# A nanobody against a plant leucine-rich repeat domain

The starting design was a 117-residue nanobody (VHH), modelled with its CDR3 lying along one edge of the target, a leucine-rich repeat domain from Pentapetalae. Nothing here was measured: every structure and every effect is a prediction.

Target sequence: MLKLRWTNLSGLVPLFLSQLTNLNFLDLSFNNLTGSITLELAKLTKLGALHLDRNKLIGTIPESFGAFIENDPDLYLSHNRLTGDIPKSLGYIKFTVIDFSRNQLTGDFSMFFWDK

Starting design: QVQLVESGGGLVQAGDSLRLSCAASGRTSSISEMGWFRQAPGKERERVASITISDGSTDYADSVKGRFTISRDNAKRTLYLQMNTLKPEDTAVYYCAAATTDLVLYWGQGTQVTVSS

A model of the two together, with the target as the first chain:
């Protein structure tokens, strides 16, 4: 596992983290990270939890996050500046908790509850 | 945060009925949608029934229409699934799920339903 919570990280989410494919826990919360979430984080398919909450991340939640189906990670992306729709690839109903609160996202989780 | 706990599963014979319960606790006032989902061995999880809290609207998978009824007791913060005329193909782990207006999705840990022929 890798915990870098409250470490004054700034700039982009480091790309090298995507190479640590055996990680089961990644916490980058409570920092000053900016820019978009790299779609390459979806290579961390063994995660049980991903914490990116409470940063300054922008852009959309990557559609590639649908690849997290192996370990059904909790996803904490709250308190950022994320925009766009919730990815339809997250229609897999295996997550224990998904928290996308306190962003600028559109849509909701109703797509999991309605026929269509 | 919200906790969801399912109960009422078990082993029954084809044609029997069961009623599942899902007790919600914690900060439940923001829940806007609730539903029942199931997963049989080797299959993907599928929606069974759902209810919108604000107006009570319901929706059902075609495979359960006319046999299953979703309902909610607002005072007890409990979601129910009445399952009538059970078939062996209804055998699965049944999960309760809730979505909040502020974009959080919660799942219960599931209850097993087994229908023998």
């Amino acid at each position: 596992m890798l915990k870098l919570r409250w470490t004054n990280l700034s700039g982009l989410v480091p790309l090298f983290l995507s190479q640590l494919t055996n990680l089961n826990f990644l916490d980058l919360s409570f920092n000053n990270l900016t820019g978009s979430i790299t779609l390459e984080l979806a290579k961390l398919t063994k995660l049980g939890a991903l914490h990116l909450d409470r940063n300054k991340l922008i852009g959309t939640i990557p559609e590639s996050f649908g690849a997290f189906i192996e370990n059904d990670p909790d996803l904490y992306l709250s308190h950022n500046r994320l925009t766009g729709d919730i990815p339809k690839s997250l229609g897999y109903i295996k997550f224990t908790v998904i928290d996308f609160s306190r962003n600028q996202l559109t849509g909701d989780f109703s797509m999991f509850f309605w026929d269509k | 945060q919200v906790q969801l706990v399912e109960s009422g599963g078990g082993l029954v014979q084809a044609g029997d009925s069961l009623r599942l319960s899902c007790a919600a606790s914690g900060r439940t006032s923001s829940i806007s949608e609730m539903g029942w989902f199931r997963q049989a061995p080797g299959k993907e999880r599928e929606r069974v029934a759902s209810i919108t809290i604000s107006d009570g609207s319901t929706d059902y998978a075609d495979s359960v229409k006319g046999r299953f009824t979703i309902s909610r007791d607002n005072a007890k913060r409990t979601l129910y699934l009445q399952m009538n005329t059970l078939k062996p193909e209804d055998t699965a782990v049944y999960y309760c799920a809730a979505a909040t207006t502020d974009l959080v999705l919660y799942w219960g840990q599931g209850t097993q339903v087994t229908v023998s022929s």

Residues are numbered sequentially along each chain, not by an antibody scheme. Binder L103, L105 and W107 formed backbone hydrogen bonds with target F100, I98 and T96, much as neighbouring strands do. Between them, binder V104 and Y106 rested on target D99 and V97. Target F113 was surrounded by binder E33, F37, R47, S50, A97, A99 and L105, while target W114 met binder E33, S57 and D59.

Design 1. The S50→A change raised predicted affinity. In CDR2, the serine had touched target F113 and hydrogen-bonded to its backbone. Alanine gave up the bond but kept the packing, which suggests that a small nonpolar group suited these aromatic surroundings better than a hydroxyl. This design became the parent sequence, the best so far and the basis for further changes.

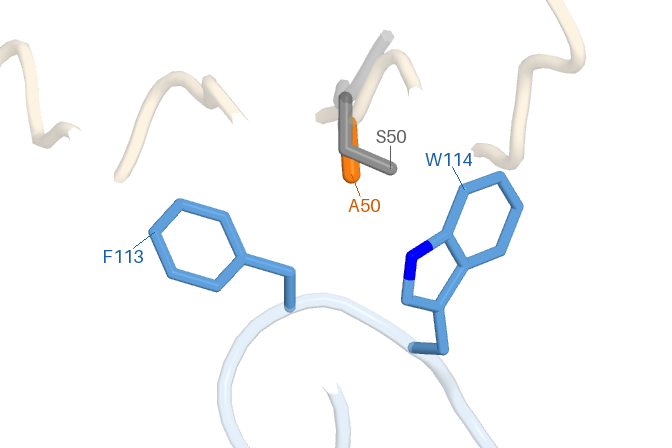
Binder S50→A beside target F113 and W114, with the old side chain gray, the new one orange and target residues blue. Throughout, dashed lines are the polar contacts of just the one model drawn; the text goes by what most predictions agree on, which may be fewer bonds.

Design 2. With V104→E in CDR3, predicted affinity was far lower than for the parent sequence. Valine had rested against target D99, and the variant could not be placed with confidence. Repulsion between the new carboxylate and that aspartate is a likely cause. The change was dropped.

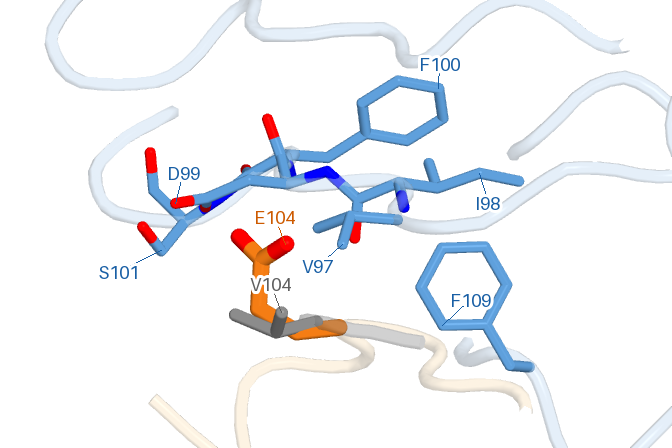
Binder V104→E, laid onto the parent's pose, near target V97, D99 and S101.

Design 3. The combination I51→M, A99→Y and L103→S was predicted to be strongly detrimental, and was discarded. No reliable pose emerged. In the parent, I51 of CDR2 had only grazed target W114, but in CDR3, A99 had pressed against target F109 and F113, and L103 against target I86, F100, L105 and D108. Tyrosine may have crowded one site, or serine may have left the other underfilled.

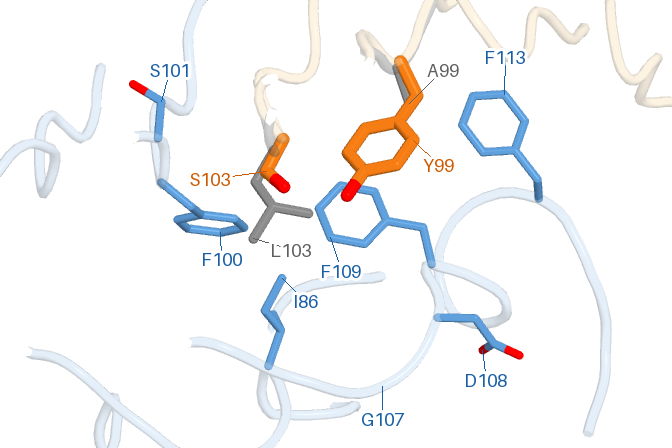
Binder L103→S and A99→Y among target I86, F100, F109 and F113.

Design 4. The variant carrying M34→L and A99→G was expected to bind much less readily than the parent sequence, which was retained. M34 of CDR1 had scarcely reached target F113, whereas binder A99 had sat against both F109 and F113. The variant's placement was uncertain. Glycine removes a methyl group and loosens the backbone, a plausible cost here, although leucine could also have disturbed the nanobody's core.

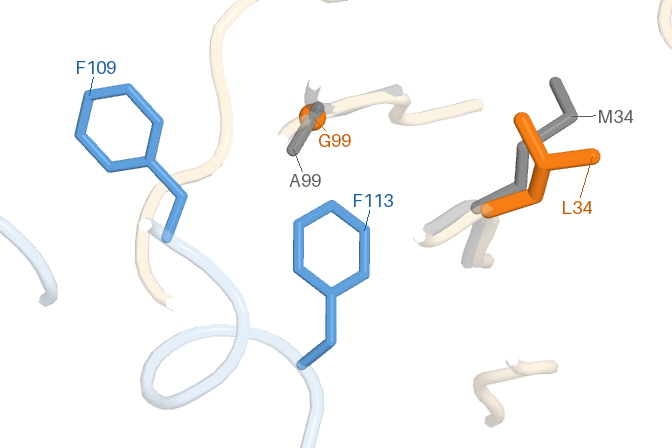
Binder A99→G and M34→L, superimposed on the parent's pose, with target F109 and F113.

Design 5. Making S57→Q and T58→L in CDR2 gave roughly the same predicted affinity. The longer glutamine packed against target W114, which serine had only brushed, while position 58 stayed at the fringe of that ring. Elsewhere, binder L103 lost contact with target I86. The exchange brought no net benefit, and neither change was kept.

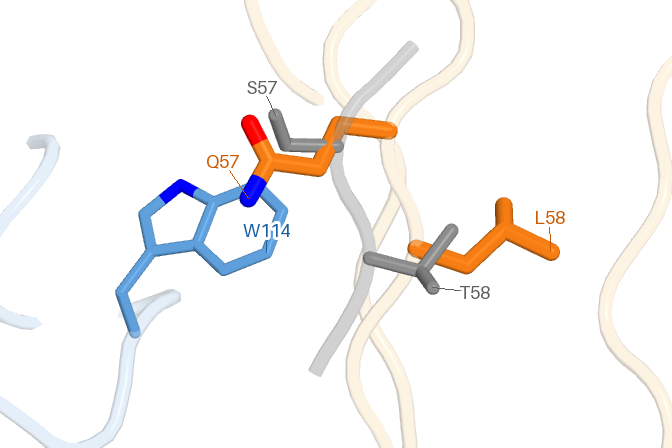
Binder S57→Q and T58→L beside target W114.

Design 6. When D102→E was introduced in CDR3, predicted affinity held steady. Aspartate had lain against target S101, and glutamate, with the same charge on a longer chain, hardly touched it. That contact apparently mattered little in this background. The parent sequence stayed as it was.

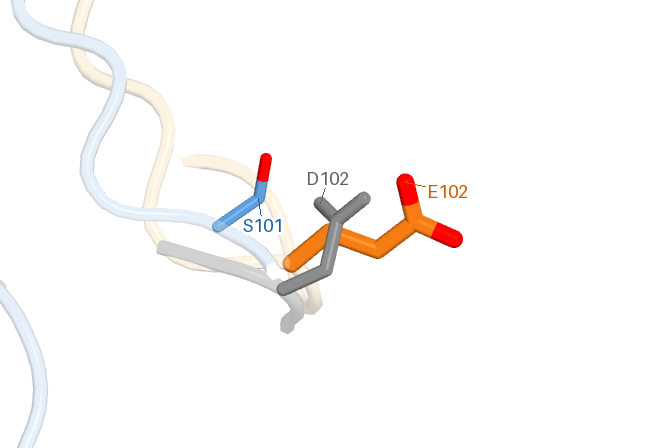
Binder D102→E beside target S101.

Design 7. Together, E33→V and L103→V boosted predicted affinity. In CDR1, V33 kept the contacts with target S110 and F113 but lost glutamate's hydrogen bond to W114. Binder V103 preserved the backbone bond to target F100 and the packing on I86, F100 and D108, while trading target L105 for F109. Binder T52 also gained contact with target W114, and binder L105 left target F112. Removing a charge beside aromatic rings may have helped, as may valine's preference for an extended backbone. Both changes entered the parent sequence.

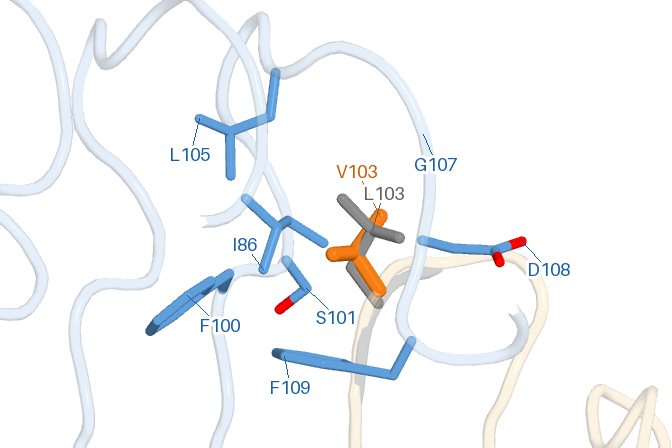
Binder L103→V among target I86, F100, L105, D108 and F109.

Design 8. For T100→H in CDR3, computed affinity was far below that of the parent sequence. Threonine had made only glancing contact with target D108, and the variant had no dependable pose. So slight a contact does not explain the loss, though the ring may have lacked room or altered the loop's shape. Threonine was retained.

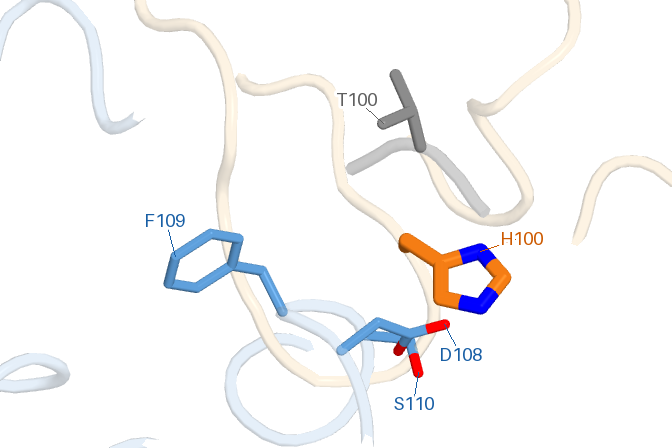
Binder T100→H, laid onto the parent's pose, near target D108, F109 and S110.

Design 9. The S29→F change was predicted to be inconsequential. Neither residue at this CDR1 position made steady contact with the target, so the added hydrophobic surface presumably had nothing to bury itself against. It was not carried forward.

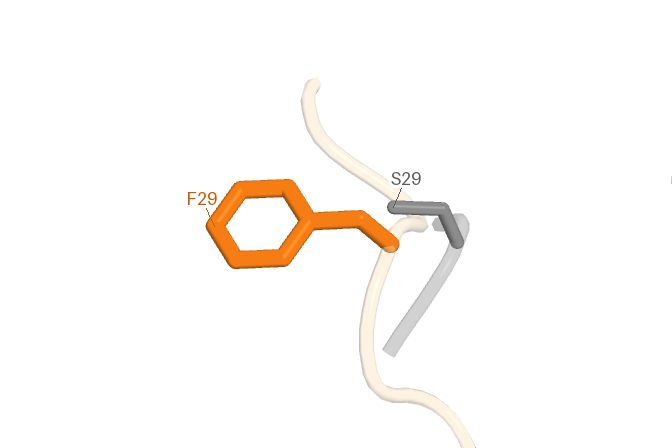
Binder S29→F, with no target residue close enough to be drawn.

Design 10. With G35→V, D59→Y and V104→Y, the binder was predicted to associate far less readily, and the parent sequence stood. G35 of CDR1 had just reached target F113, D59 of CDR2 had lain on target W114, and binder V104 on target D99. No convincing complex was found. Every replacement added bulk, making crowding a reasonable guess, but the responsible site could not be identified.

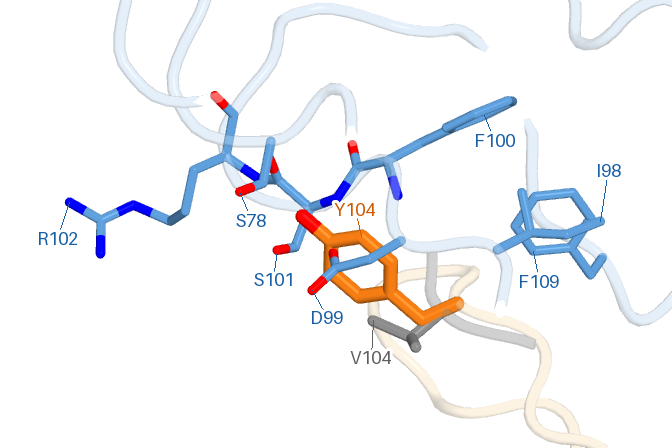
Binder V104→Y, superimposed on the parent's pose, near target S78, D99, S101 and R102.

Design 11. Combining T52→S, A97→G and V104→R produced a gain in predicted affinity. Where valine had simply touched target D99, arginine formed a salt bridge with it and a hydrogen bond to target S101. S52 in CDR2 kept the contact with target W114, while G97 in CDR3 largely let go of target F113. Binder framework residues F37, Q39 and R45 gained packing on target F95, although binder W107 lost its backbone pairing with target T96. Charge complementarity is an attractive explanation, but this design did not isolate it. All three changes joined the parent sequence.

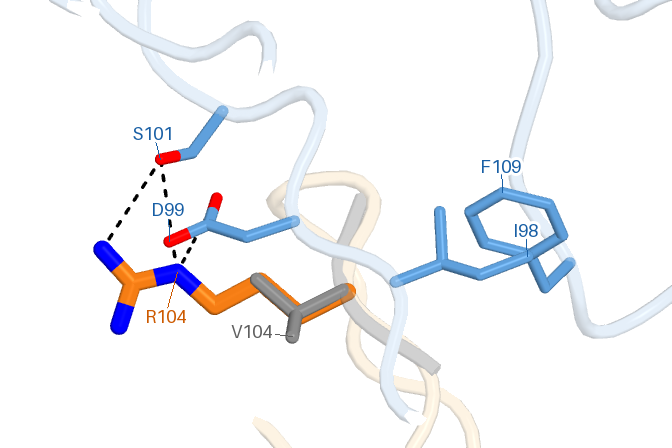
Binder V104→R with target I98, D99, S101 and F109.

Design 12. After G97→A, D102→Q and V103→Q, all in CDR3, predicted affinity fell sharply. Alanine regained packing on target F113, and Q102 barely reached target S101. Q103 kept its backbone pairing and added a hydrogen bond to the backbone of target G107, but lost target F109. Binder F37 and Q39 also parted from target F95, and binder A99 from target S110, while binder W107 gained target K94. Placing an amide in a mostly hydrophobic site may have cost more than the new bond repaid. None of the changes was kept.

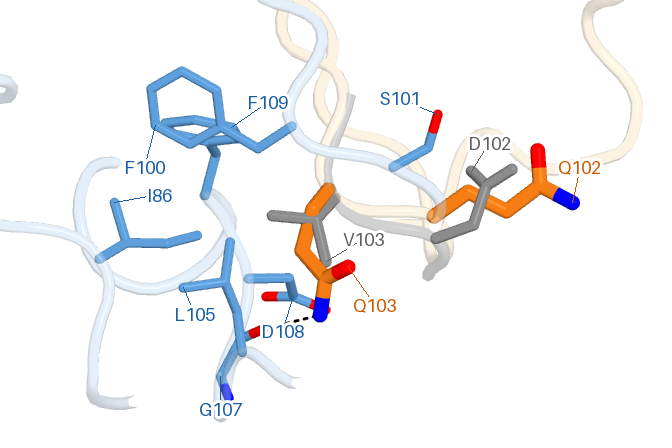
Binder V103→Q and D102→Q near target I86, F100, S101, G107 and F109.

Design 13. The pair S32→T and D102→E severely compromised predicted affinity and was set aside. In CDR1, serine had brushed target D108 and S110, and threonine brushed only S110. E102 loosened the contact with target S101 and grazed F100, while binder F37, Q39 and R45 all lost their packing on target F95. Since D102→E had been harmless in design 6, suspicion falls on T32, but the parent sequence had changed since then, so glutamate cannot be cleared.

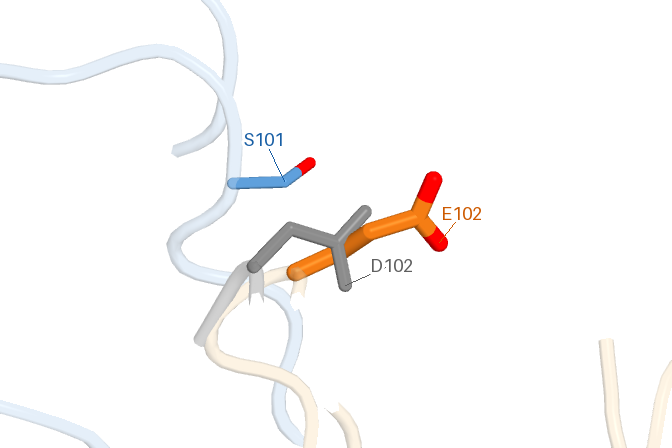
Binder D102→E next to target S101.

Design 14. With Y106→S in CDR3, predicted affinity was similar to that of the parent sequence. Tyrosine had covered target V97, whereas serine made no lasting contact. Binder R104 also lost its salt bridge to target D99 and its hydrogen bond to S101. This suggests that neither the ring nor those exact polar bonds were indispensable. The parent kept Y106.

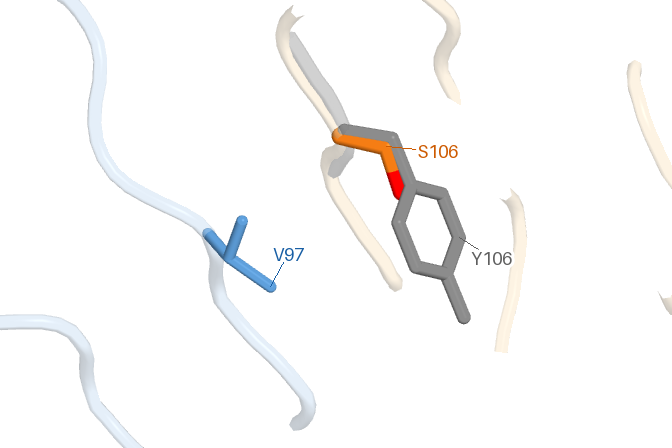
Binder Y106→S beside target V97.

Design 15. For I51→F, T100→S and V103→L, the computed verdict was detrimental. Binder positions 51 and 100 remained in marginal contact with target W114 and D108, respectively. Leucine at 103 again reached target L105 instead of F109, while binder A99 lost target S110 and binder Y106 lost target V97. This agrees with design 7 in favoring valine at 103, though neither design changed that position alone. The parent sequence was retained.

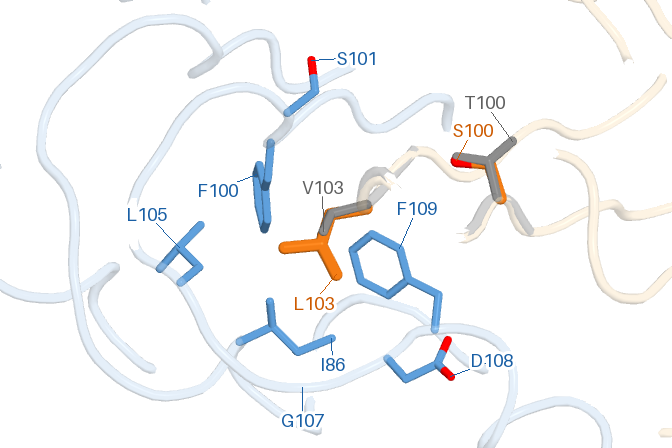
Binder V103→L and T100→S among target I86, F100, L105, D108 and F109.

Design 16. The variant with A50→S, R104→V and L105→M was modelled as binding much less readily, and was not adopted. It had no trustworthy pose. In the parent, A50 had contacted target F113 and W114, R104 had bonded to target D99 and S101, and binder L105 had nestled among target I98, F109 and F113. Two changes reversed earlier accepted ones, so the loss says little about the more flexible methionine by itself.

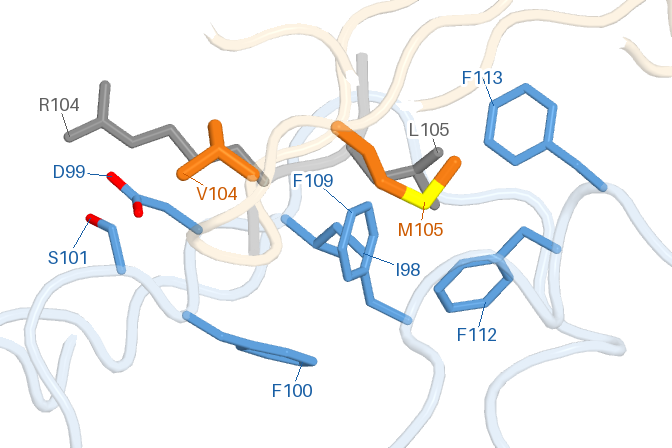
Binder L105→M and R104→V with target I98, D99, S101, F109 and F113.

Design 17. On its own, R104→F brought a large loss of predicted affinity. Phenylalanine still touched target D99 but could form neither the salt bridge nor the hydrogen bond to target S101. Binder D102 and Y106 also lost their contacts with target S101 and V97. Read alongside design 14, this suggests that a positive, polar side chain near the aspartate mattered more than any one bond. Arginine stayed.

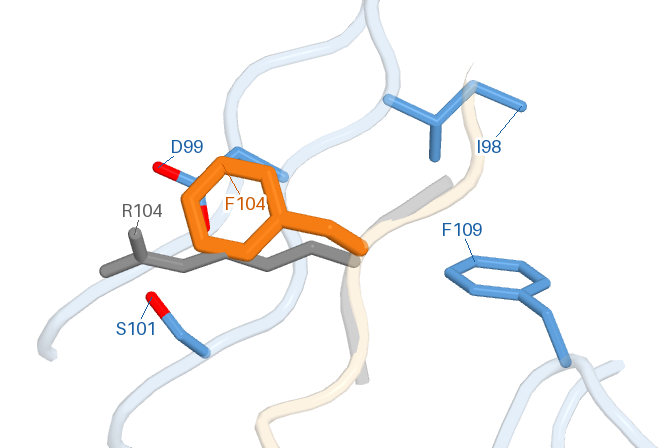
Binder R104→F near target I98, D99, S101 and F109.

Design 18. When the binder was modified by G97→F, predicted affinity dropped steeply. Glycine had lain just within reach of target F113, and the variant could not be positioned reliably. Alanine had already been large enough to pack against that ring, so phenylalanine probably competed with it for space. The change was rejected.

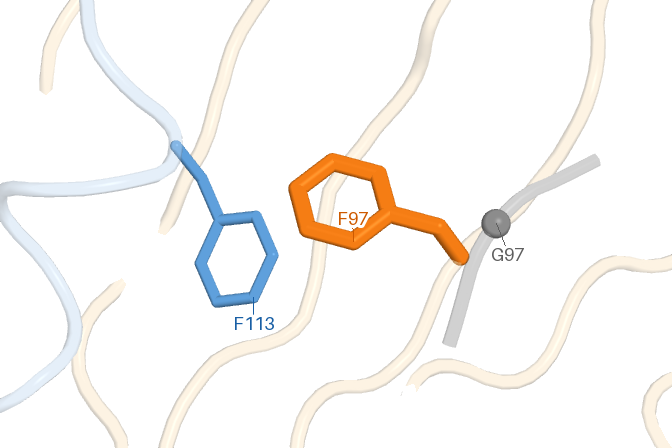
Binder G97→F beside target F113.

The best design overall was design 11, predicted to bind far better than the start. It carried E33→V, S50→A, T52→S, A97→G, L103→V and V104→R.

Final sequence: QVQLVESGGGLVQAGDSLRLSCAASGRTSSISVMGWFRQAPGKERERVAAISISDGSTDYADSVKGRFTISRDNAKRTLYLQMNTLKPEDTAVYYCGAATTDVRLYWGQGTQVTVSS

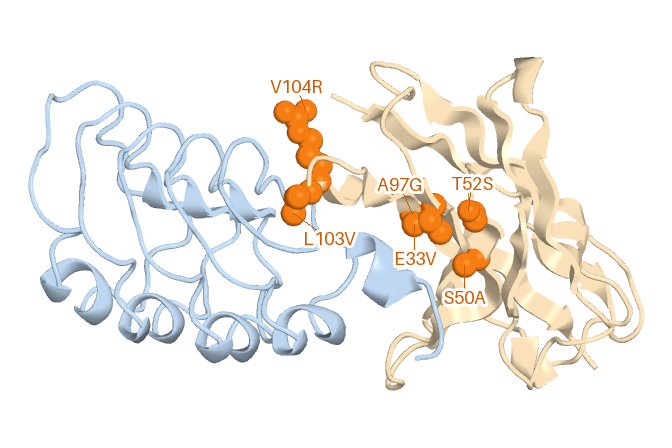
The whole final complex, with the target pale blue, the binder pale orange and side chains that differ from the start as orange spheres.

Against this target, the predictions favored an extended CDR3 whose positions 103 and 105 paired with the backbone of target F100 and I98. Their side chains, valine and leucine in the best design, met the hydrophobic surface formed by target I86, I98, F100 and F109. Between them, position 104 did best with arginine facing target D99 and S101. Around target F113 and W114, the predictions favored small, mostly nonpolar binder residues: alanine at 50, which was tested alone, and, less directly supported, valine at 33, serine at 52, glycine at 97 and alanine at 99. Binder framework residues F37, Q39, R45, Y95 and W107 covered target F95, though none was varied.

The predictions argued against glutamate or an aromatic ring at binder position 104, phenylalanine at 97 and histidine at 100. Combined changes also cast doubt on polar residues at 103 and on either enlarging or removing the side chain at 99. The changes tried at binder positions 29, 57, 58 and 106 made little predicted difference.